# Design review: a minibinder against a Campylobacterota DUF4391 domain-containing protein

Target sequence: MQELINNLGLEASSKIDKKLFKKQFTENFSLSVADKKILTNDIESITLEYLLNKNTINIAPYTDAERDYSEIAFIKVEILSPNKLGQITSIVQNIPYPLIIFLACGTKLCINISPKRINKADSSKLVVQESHFSEWIDMQNHTKIEDAFLESLKAKHHPYTDLLAFFTSYLDKLIAFNASKYSGSLNPHANTKEILQNIQSVEAKITEAKSKIKKETSFSAKVNMNIELKKLSDKLNELKGSL

Starting binder: MIFLDRTERQEVRKEIEEYLKENKITKKFIDLSKEEKIEVLKDVAKKLKGGDDSFFKALEMQFIGI

Predicted starting complex, target first:
């Protein structure tokens, strides 16, 4: 894990390697009681590995009316269990830059890349537009496709045009990796991102439907709910086939 | 004060550029020595926050990595 991060080939002046203490999160961000419990109980460590800006790397910043990619951070998060991955990541996303997050759980790696926009209600802040998690990789036993994806995380494979292009290129690689589980290769097409988003949407609807069926007491209502669940499952298989 | 918000980062970047211009430094900030970078950030912290140590530590972390 750390060897992968250390060998990304990013400019030495961008390397921070500073552990972020949990107290720093509670002092700088408005965290709920539930968030504070997760921070204490489910996160082993958070490390700021790299900070990219015009002062640390020779890549131009990008800013417009809606986006601020003048800073990008590479974060390592060591977690005790994958069970609260979404909530753990949401806490880390309070860091006020676009982030490339390496989540380590034992020997397994998951990457989160989430584009951010300027908060319309408070222009001093950024908000996540979309949250993207990679499939998990066992760092002790990974496939040729996983090897190619890990190699694709090296900075030399990404455009140095500006920080938005740089960040977007990392996201594109993550999307291609996730699609490779269905397509069998790292060869995305124009619709790959849209199809993956639709898969995620249908999976969420299936999860919700299963929960509603579990709570329902009316036999006739359950029959109708299972018919809709079948329709969602058929849609999911269709989407997976189109990758 | 470890994390600067978007507005604070913009102010710091502006003050770094002004320092380089005022002192006729033609190198980019990234190309300065660690000691030279620290001197720039001390001046920035003085101008923006009266030399507040917590703010200066945030600048060091975010612009030098120490």
């Amino acid at each position: 894990m750390q060897e992968l991060i250390n060998n990304l080939g990013l400019e030495a002046s961008s390397k921070i390697d500073k552990k972020l203490f949990k107290k720093q999160f509670t002092e700088n961000f408005s965290l709920s009681v539930a968030d504070k419990k997760i921070l204490t109980n489910d996160i082993e460590s958070i490390t700021l590995e790299y900070l990219l800006n015009k002062n640390t790397i020779n890549i131009a910043p990008y800013t417009d009316a809606e986006r601020d990619y003048s800073e990008i951070a590479f974060i390592k998060v060591e977690i005790l269990s994958p069970n609260k991955l979404g909530q753990i990541t949401s806490i880390v996303q309070n860091i006020p830059y676009p982030l490339i997050i390496f989540l380590a759980c034992g020997t397994k790696l998951c990457i989160n890349i989430s584009p951010k926009r300027i908060n319309k209600a408070d222009s001093s802040k950024l908000v996540v537009q979309e949250s993207h998690f990679s499939e998990w990789i066992d760092m002790q036993n990974h496939t040729k496709i996983e090897d190619a994806f890990l190699e694709s995380l090296k900075a030399k494979h990404h455009p140095y045009t500006d920080l938005l292009a740089f960040f977007t290129s990392y996201l594109d690689k993550l999307i291609a990796f996730n699609a490779s589980k269905y397509s069998g290769s790292l060869n995305p097409h124009a619709n790959t991102k849209e199809i993956l988003q639709n898969i995620q949407s249908v999976e969420a609807k299936i999860t919700e439907a299963k929960s509603k069926i579990k709570k329902e007491t009316s036999f006739s209502a359950k029959v109708n709910m299972n018919i809709e669940l079948k329709k969602l499952s058929d849609k999911l298989n269709e989407l997976k086939g189109s990758l | 004060m470890i994390f600067l918000d978007r507005t604070e980062r913009q102010e710091v970047r502006k003050e770094i550029e002004e320092y380089l211009k005022e002192n006729k430094i033609t190198k980019k900030f990234i190309d300065l020595s660690k000691e030279e970078k620290i001197e720039v950030l001390k001046d920035v912290a003085k101008k923006l926050k009266g030399g507040d140590d917590s703010f200066f530590k945030a600048l060091e972390m975010q612009f030098i990595g120490i």

Every structure and outcome described here comes from computation, and no affinity has been measured.

## The N-terminal loop and the helices

The first mutant, F3W/R9S, ranks worse than the starting design. Binder Phe3 lies against target Leu20, Phe29, Ile95 and Pro96. Binder Arg9, in helix 1, forms a salt bridge with target Glu71, rests on Tyr97 and hydrogen-bonds to the Pro96 backbone. The mutant cannot be placed reliably, and either the larger ring or the missing arginine could be responsible. The starting sequence remains the working design.

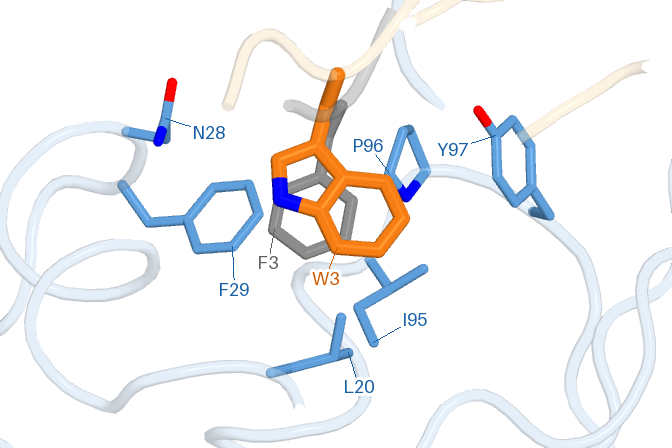
F3W is shown with the old side chain in gray, the new one in orange and target residues, including Leu20, Phe29 and Ile95, in blue. Throughout, dashed lines are the polar contacts of just the one model drawn; some don't hold up in repeat predictions, and the text doesn't count them.

K37Q leaves the ranking about level and is not kept. Neither lysine nor glutamine makes lasting contact from this helix 2 position, and the loss of a hydrogen bond from the binder's Met1 backbone to target Asn28 has no evident cost.

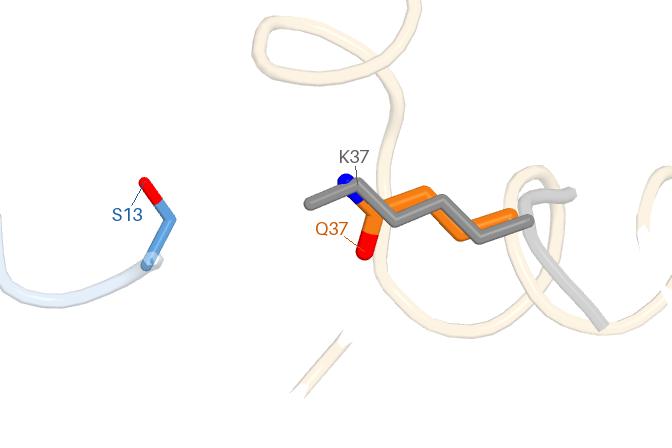
K37Q is shown with target Ser13.

D43S/A58I also makes little predicted difference and is set aside. These positions, in helices 2 and 3, do not steadily engage the target before or after mutation. Elsewhere, binder Ile66 gains contact with target Lys15 and Ile16, while binder Phe3 leaves target Phe29.

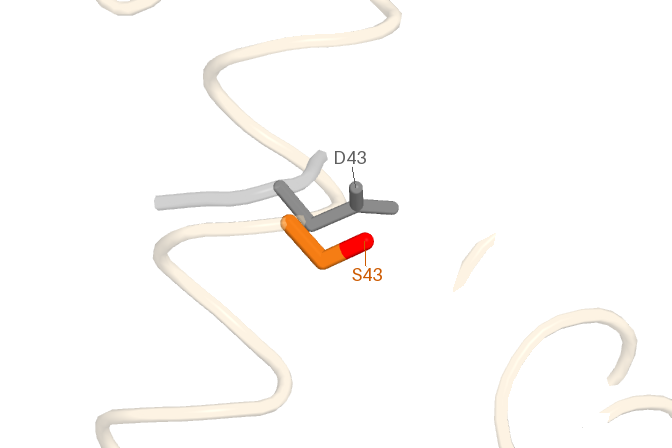
D43S is shown, with no target residue near enough to draw.

R9H is predicted to impair binding. The model no longer settles on a binding mode. Histidine is shorter than arginine and mostly neutral, so it probably cannot both pair with target Glu71 and reach the Pro96 backbone. Replacing Arg9 is thus enough, on its own, to hurt this design.

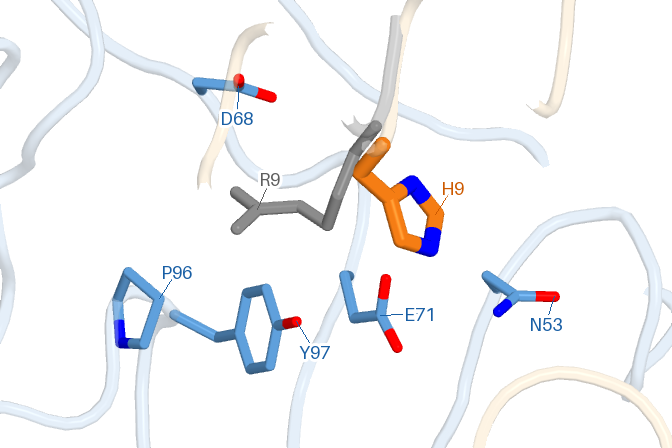
R9H is shown among target Asp68, Glu71, Pro96 and Tyr97.

F3D comes out behind in the prediction, with no dependable placement on the target. Aspartate replaces the ring that lay against target Leu20, Phe29, Ile95 and Pro96. Burying a charge on such a nonpolar patch is costly, which plausibly compounds the lost packing.

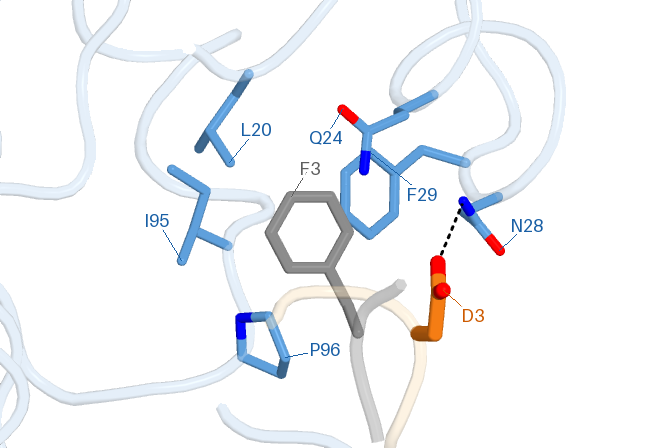
F3D is shown with target Leu20, Phe29, Ile95 and Pro96.

## The chain ends and helix 3

M1S/I66Q ranks about the same as the working design and is not adopted. Binder Ser1 hydrogen-bonds to target Asn28, as the Met1 backbone did. At the other end, binder Ile66 only grazed target Lys18, whereas Gln66 makes a main-chain hydrogen bond with target Lys15. Together these changes bring no net benefit.

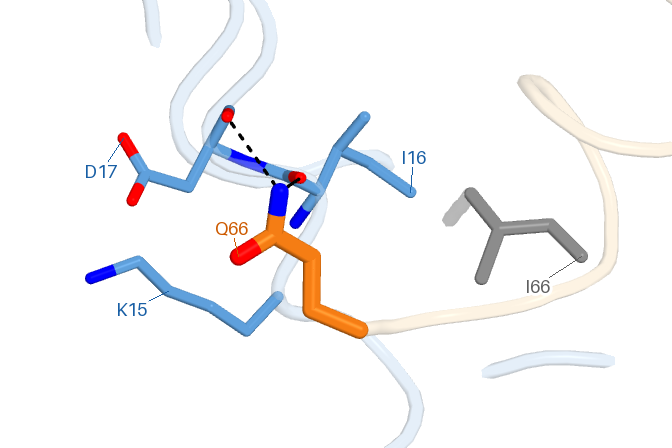
I66Q is shown by target Lys15, Ile16 and Asp17, with the old binder overlaid on the new pose.

F3A/Q62K is a predicted loss, and its bound position is uncertain. Alanine removes the binder's Phe3 ring. Lysine replaces Gln62 in helix 3, which touches target Leu51 and hydrogen-bonds to Tyr97 and, through its backbone, to Asn53. Either mutation could account for the result.

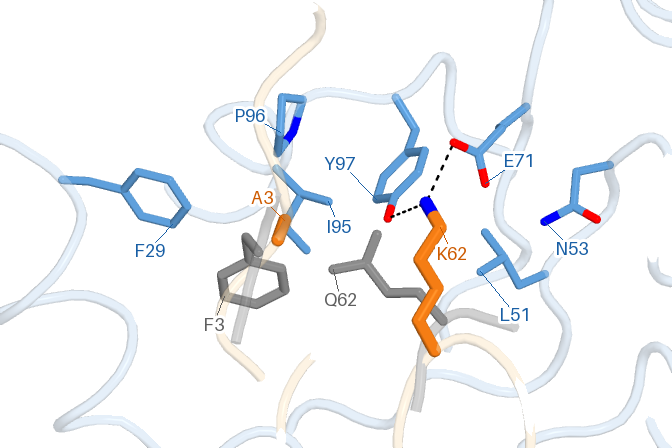
F3A/Q62K is shown with target Phe29, Leu51, Asn53, Ile95 and Tyr97.

M61D/F63N ranks better and becomes the working design. In helix 3, binder Met61 lay against target Ile16 and Leu48, and binder Phe63 against target Asn55, yet neither replacement holds a steady contact. Instead the binder shifts: its Ile2 meets target Leu48, Ile95 and Tyr97, while its Phe3 leaves Ile95 and Pro96. Smaller polar side chains may allow a better seating, but the contacts do not clearly explain the gain or assign it to either mutation.

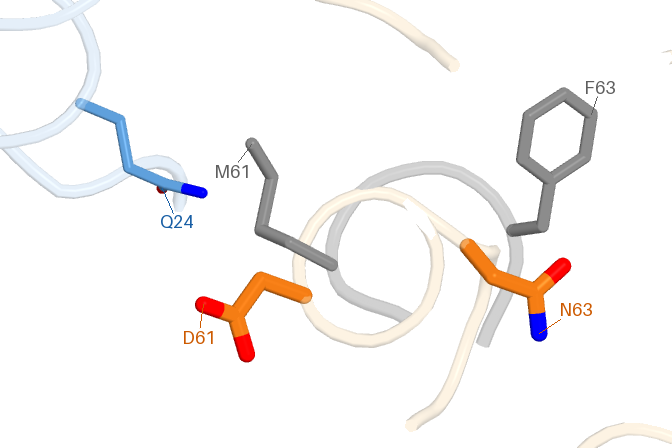
M61D/F63N is shown with target Gln24, with the old binder superimposed on the new pose.

## The hydrophobic patch and the start of helix 1

With F3L, predicted binding is essentially unchanged, and phenylalanine stays. In the shifted pose, binder Phe3 contacts target Leu20, Gln24, Phe25, Asn28 and Phe29; leucine retains Gln24, Asn28 and Phe29. A sizeable nonpolar side chain therefore seems sufficient in this pose, even without a ring.

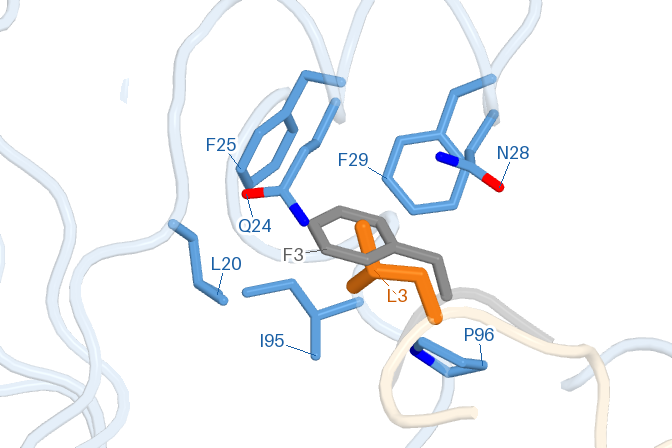
F3L is shown with target Leu20, Gln24, Phe25, Asn28 and Phe29.

F3N/T7N comes out far behind, and the prediction finds no reliable arrangement. Binder Thr7, in helix 1, had rested on target Ser124, and binder Phe3 on the patch around target Phe29. A small polar residue probably suits that patch poorly, as F3D suggests, though T7N may contribute.

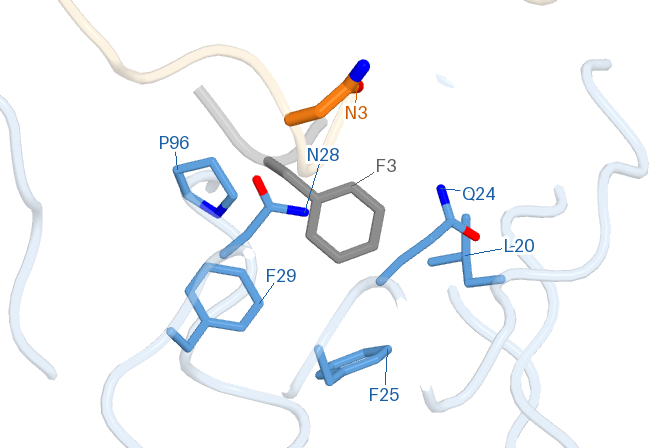
F3N is shown with target Leu20, Phe25, Phe29 and Pro96.

## The C-terminal tail and the target's Asn55 loop

I66Q, now alone, is predicted to improve binding and is carried forward. Where isoleucine only brushed target Lys18, glutamine makes a main-chain hydrogen bond with target Lys15, lies against Ile16 and hydrogen-bonds to its backbone. An amide can engage exposed backbone in a way that a hydrocarbon side chain cannot. The pose shifts again, returning binder Phe3 to target Ile95 and Pro96 as binder Ile2 loses its packing. The earlier neutral result included M1S and lacked M61D/F63N, so context appears to matter.

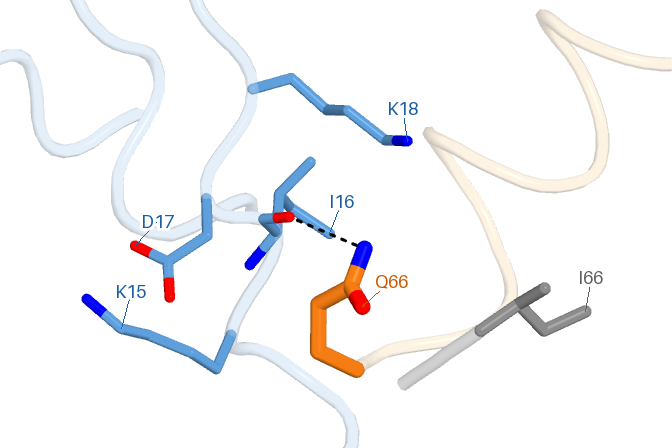
I66Q is shown beside target Lys15 through Lys18, with the old binder overlaid on the new pose.

K28E comes out ahead and joins the working design. This binder loop residue lies at the rim, where lysine skimmed target Asn58 and glutamate just reaches target Lys54. A negative charge near that lysine may be favorable, although no salt bridge appears.

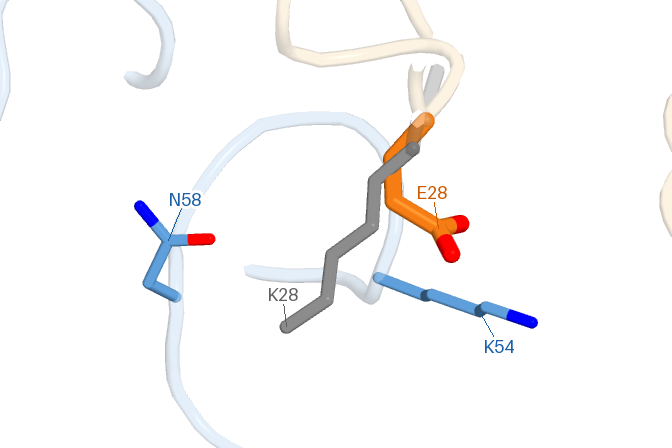
K28E is shown with target Lys54 and Asn58.

I2L/I16Q brings a predicted gain, and both mutations are kept. Binder position 2 stays marginal, with leucine grazing target Gln24 as well as Asn28. In helix 1, Gln16 turns isoleucine's faint contact with target Asn55 into a hydrogen bond. That polar pairing is a plausible cause, but it is not tested alone. The gain comes even though binder Arg9 loses its salt bridge to target Glu71.

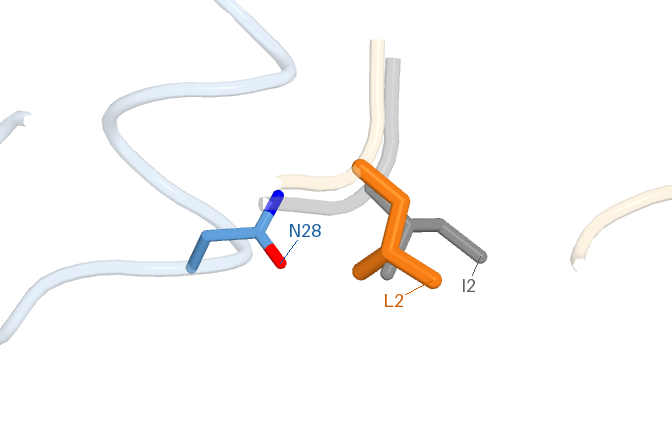
I2L is shown with target Asn28.

Q62Y/N63T ranks far worse. Binder Tyr62 moves onto target Ile16, Lys18 and Leu48, giving up glutamine's contact with Leu51 and the hydrogen bonds to Asn53 and Tyr97. Binder Asn63 has by now acquired a hydrogen bond to target Asn55, which threonine loses while staying in contact. The new packing apparently cannot replace these polar links, though each mutation's share is unknown.

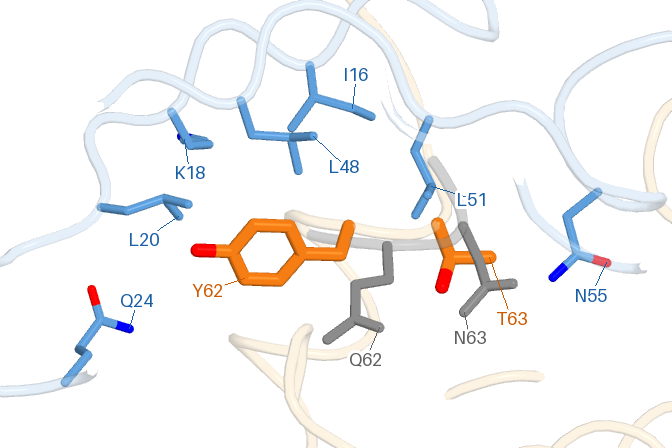
Q62Y/N63T is shown with target Ile16, Lys18, Leu48, Leu51 and Asn55.

G65Y produces a large predicted loss. In the binder's tail, Gly65 makes a main-chain hydrogen bond with target Ser13. Tyrosine rests against Ser13 and Lys15 but loses that bond, and binder Gln66 loses both its bond to target Lys15 and its packing against Ile16. Glycine's small size and flexibility probably let the two backbones lie close together.

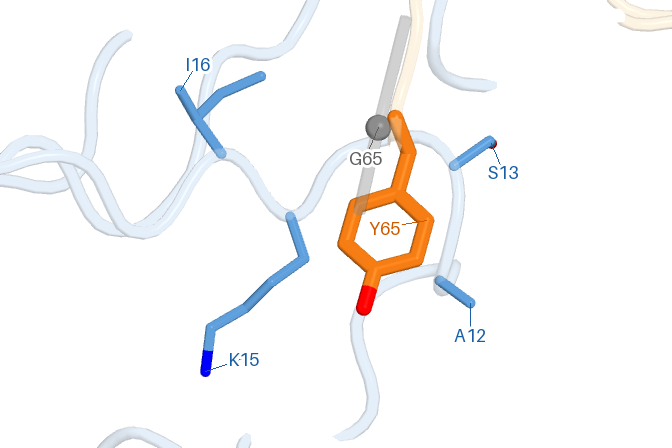
G65Y is shown with target Ala12, Ser13, Lys15 and Ile16.

## The rim near target Asn28

L2Y is neutral in the prediction and is not retained. Leucine lightly touches target Gln24 and Asn28, and tyrosine only Asn28, so the larger ring finds little to engage.

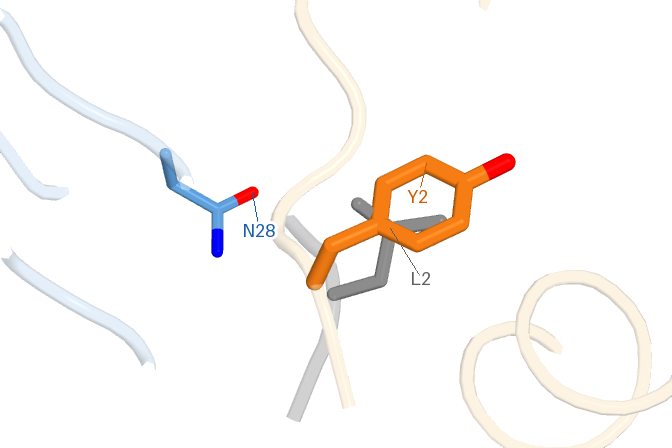
L2Y is shown with target Asn28.

## The whole interface

The best design carries I2L/I16Q/K28E/M61D/F63N/I66Q. It ranks far better than the start, and its interface is predicted with confidence.

Final binder: MLFLDRTERQEVRKEQEEYLKENKITKEFIDLSKEEKIEVLKDVAKKLKGGDDSFFKALEDQNIGQ

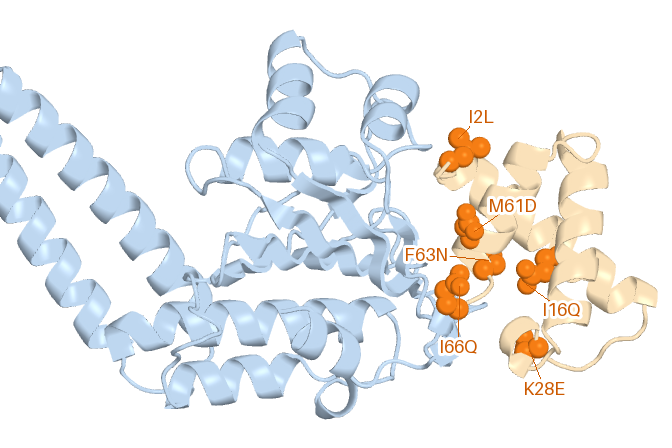
The final complex is shown with the target in pale blue, the binder in pale orange and side chains that differ from the start as orange spheres.

The predictions favor a nonpolar anchor at binder position 3, where phenylalanine ends up against target Leu20, Ile95, Pro96 and Tyr97. Leucine is tolerated in the pose where it is tried. Aspartate is disfavored, as are the double mutants containing tryptophan, alanine or asparagine there.

Along helix 1, the best model pairs arginines with the target's acids. Binder Arg6 and Arg9 form salt bridges with target Asp68, and binder Arg13 with target Glu71, although only Arg9 is tested by mutation. Binder Arg6 also rests on target Ile118, Ser124 and Leu126.

Around target Asn53, Asn55 and Tyr97, the favored residues are amides at binder positions 16, 62 and 63. Binder Phe29 and Ile30, both untested, pack against the Asn55 loop, and glutamate is preferred to lysine at binder position 28. Binder Asp61, initially without a partner, ends in a salt bridge with target Lys18.

At the tail, the predictions favor Gly65 and Gln66, whose backbones bond to those of target Ser13 and Lys15. They argue against bulk at binder position 65, a small polar residue at 3, a shorter replacement for Arg9, and giving up the hydrogen bonds of Gln62 and Asn63 together.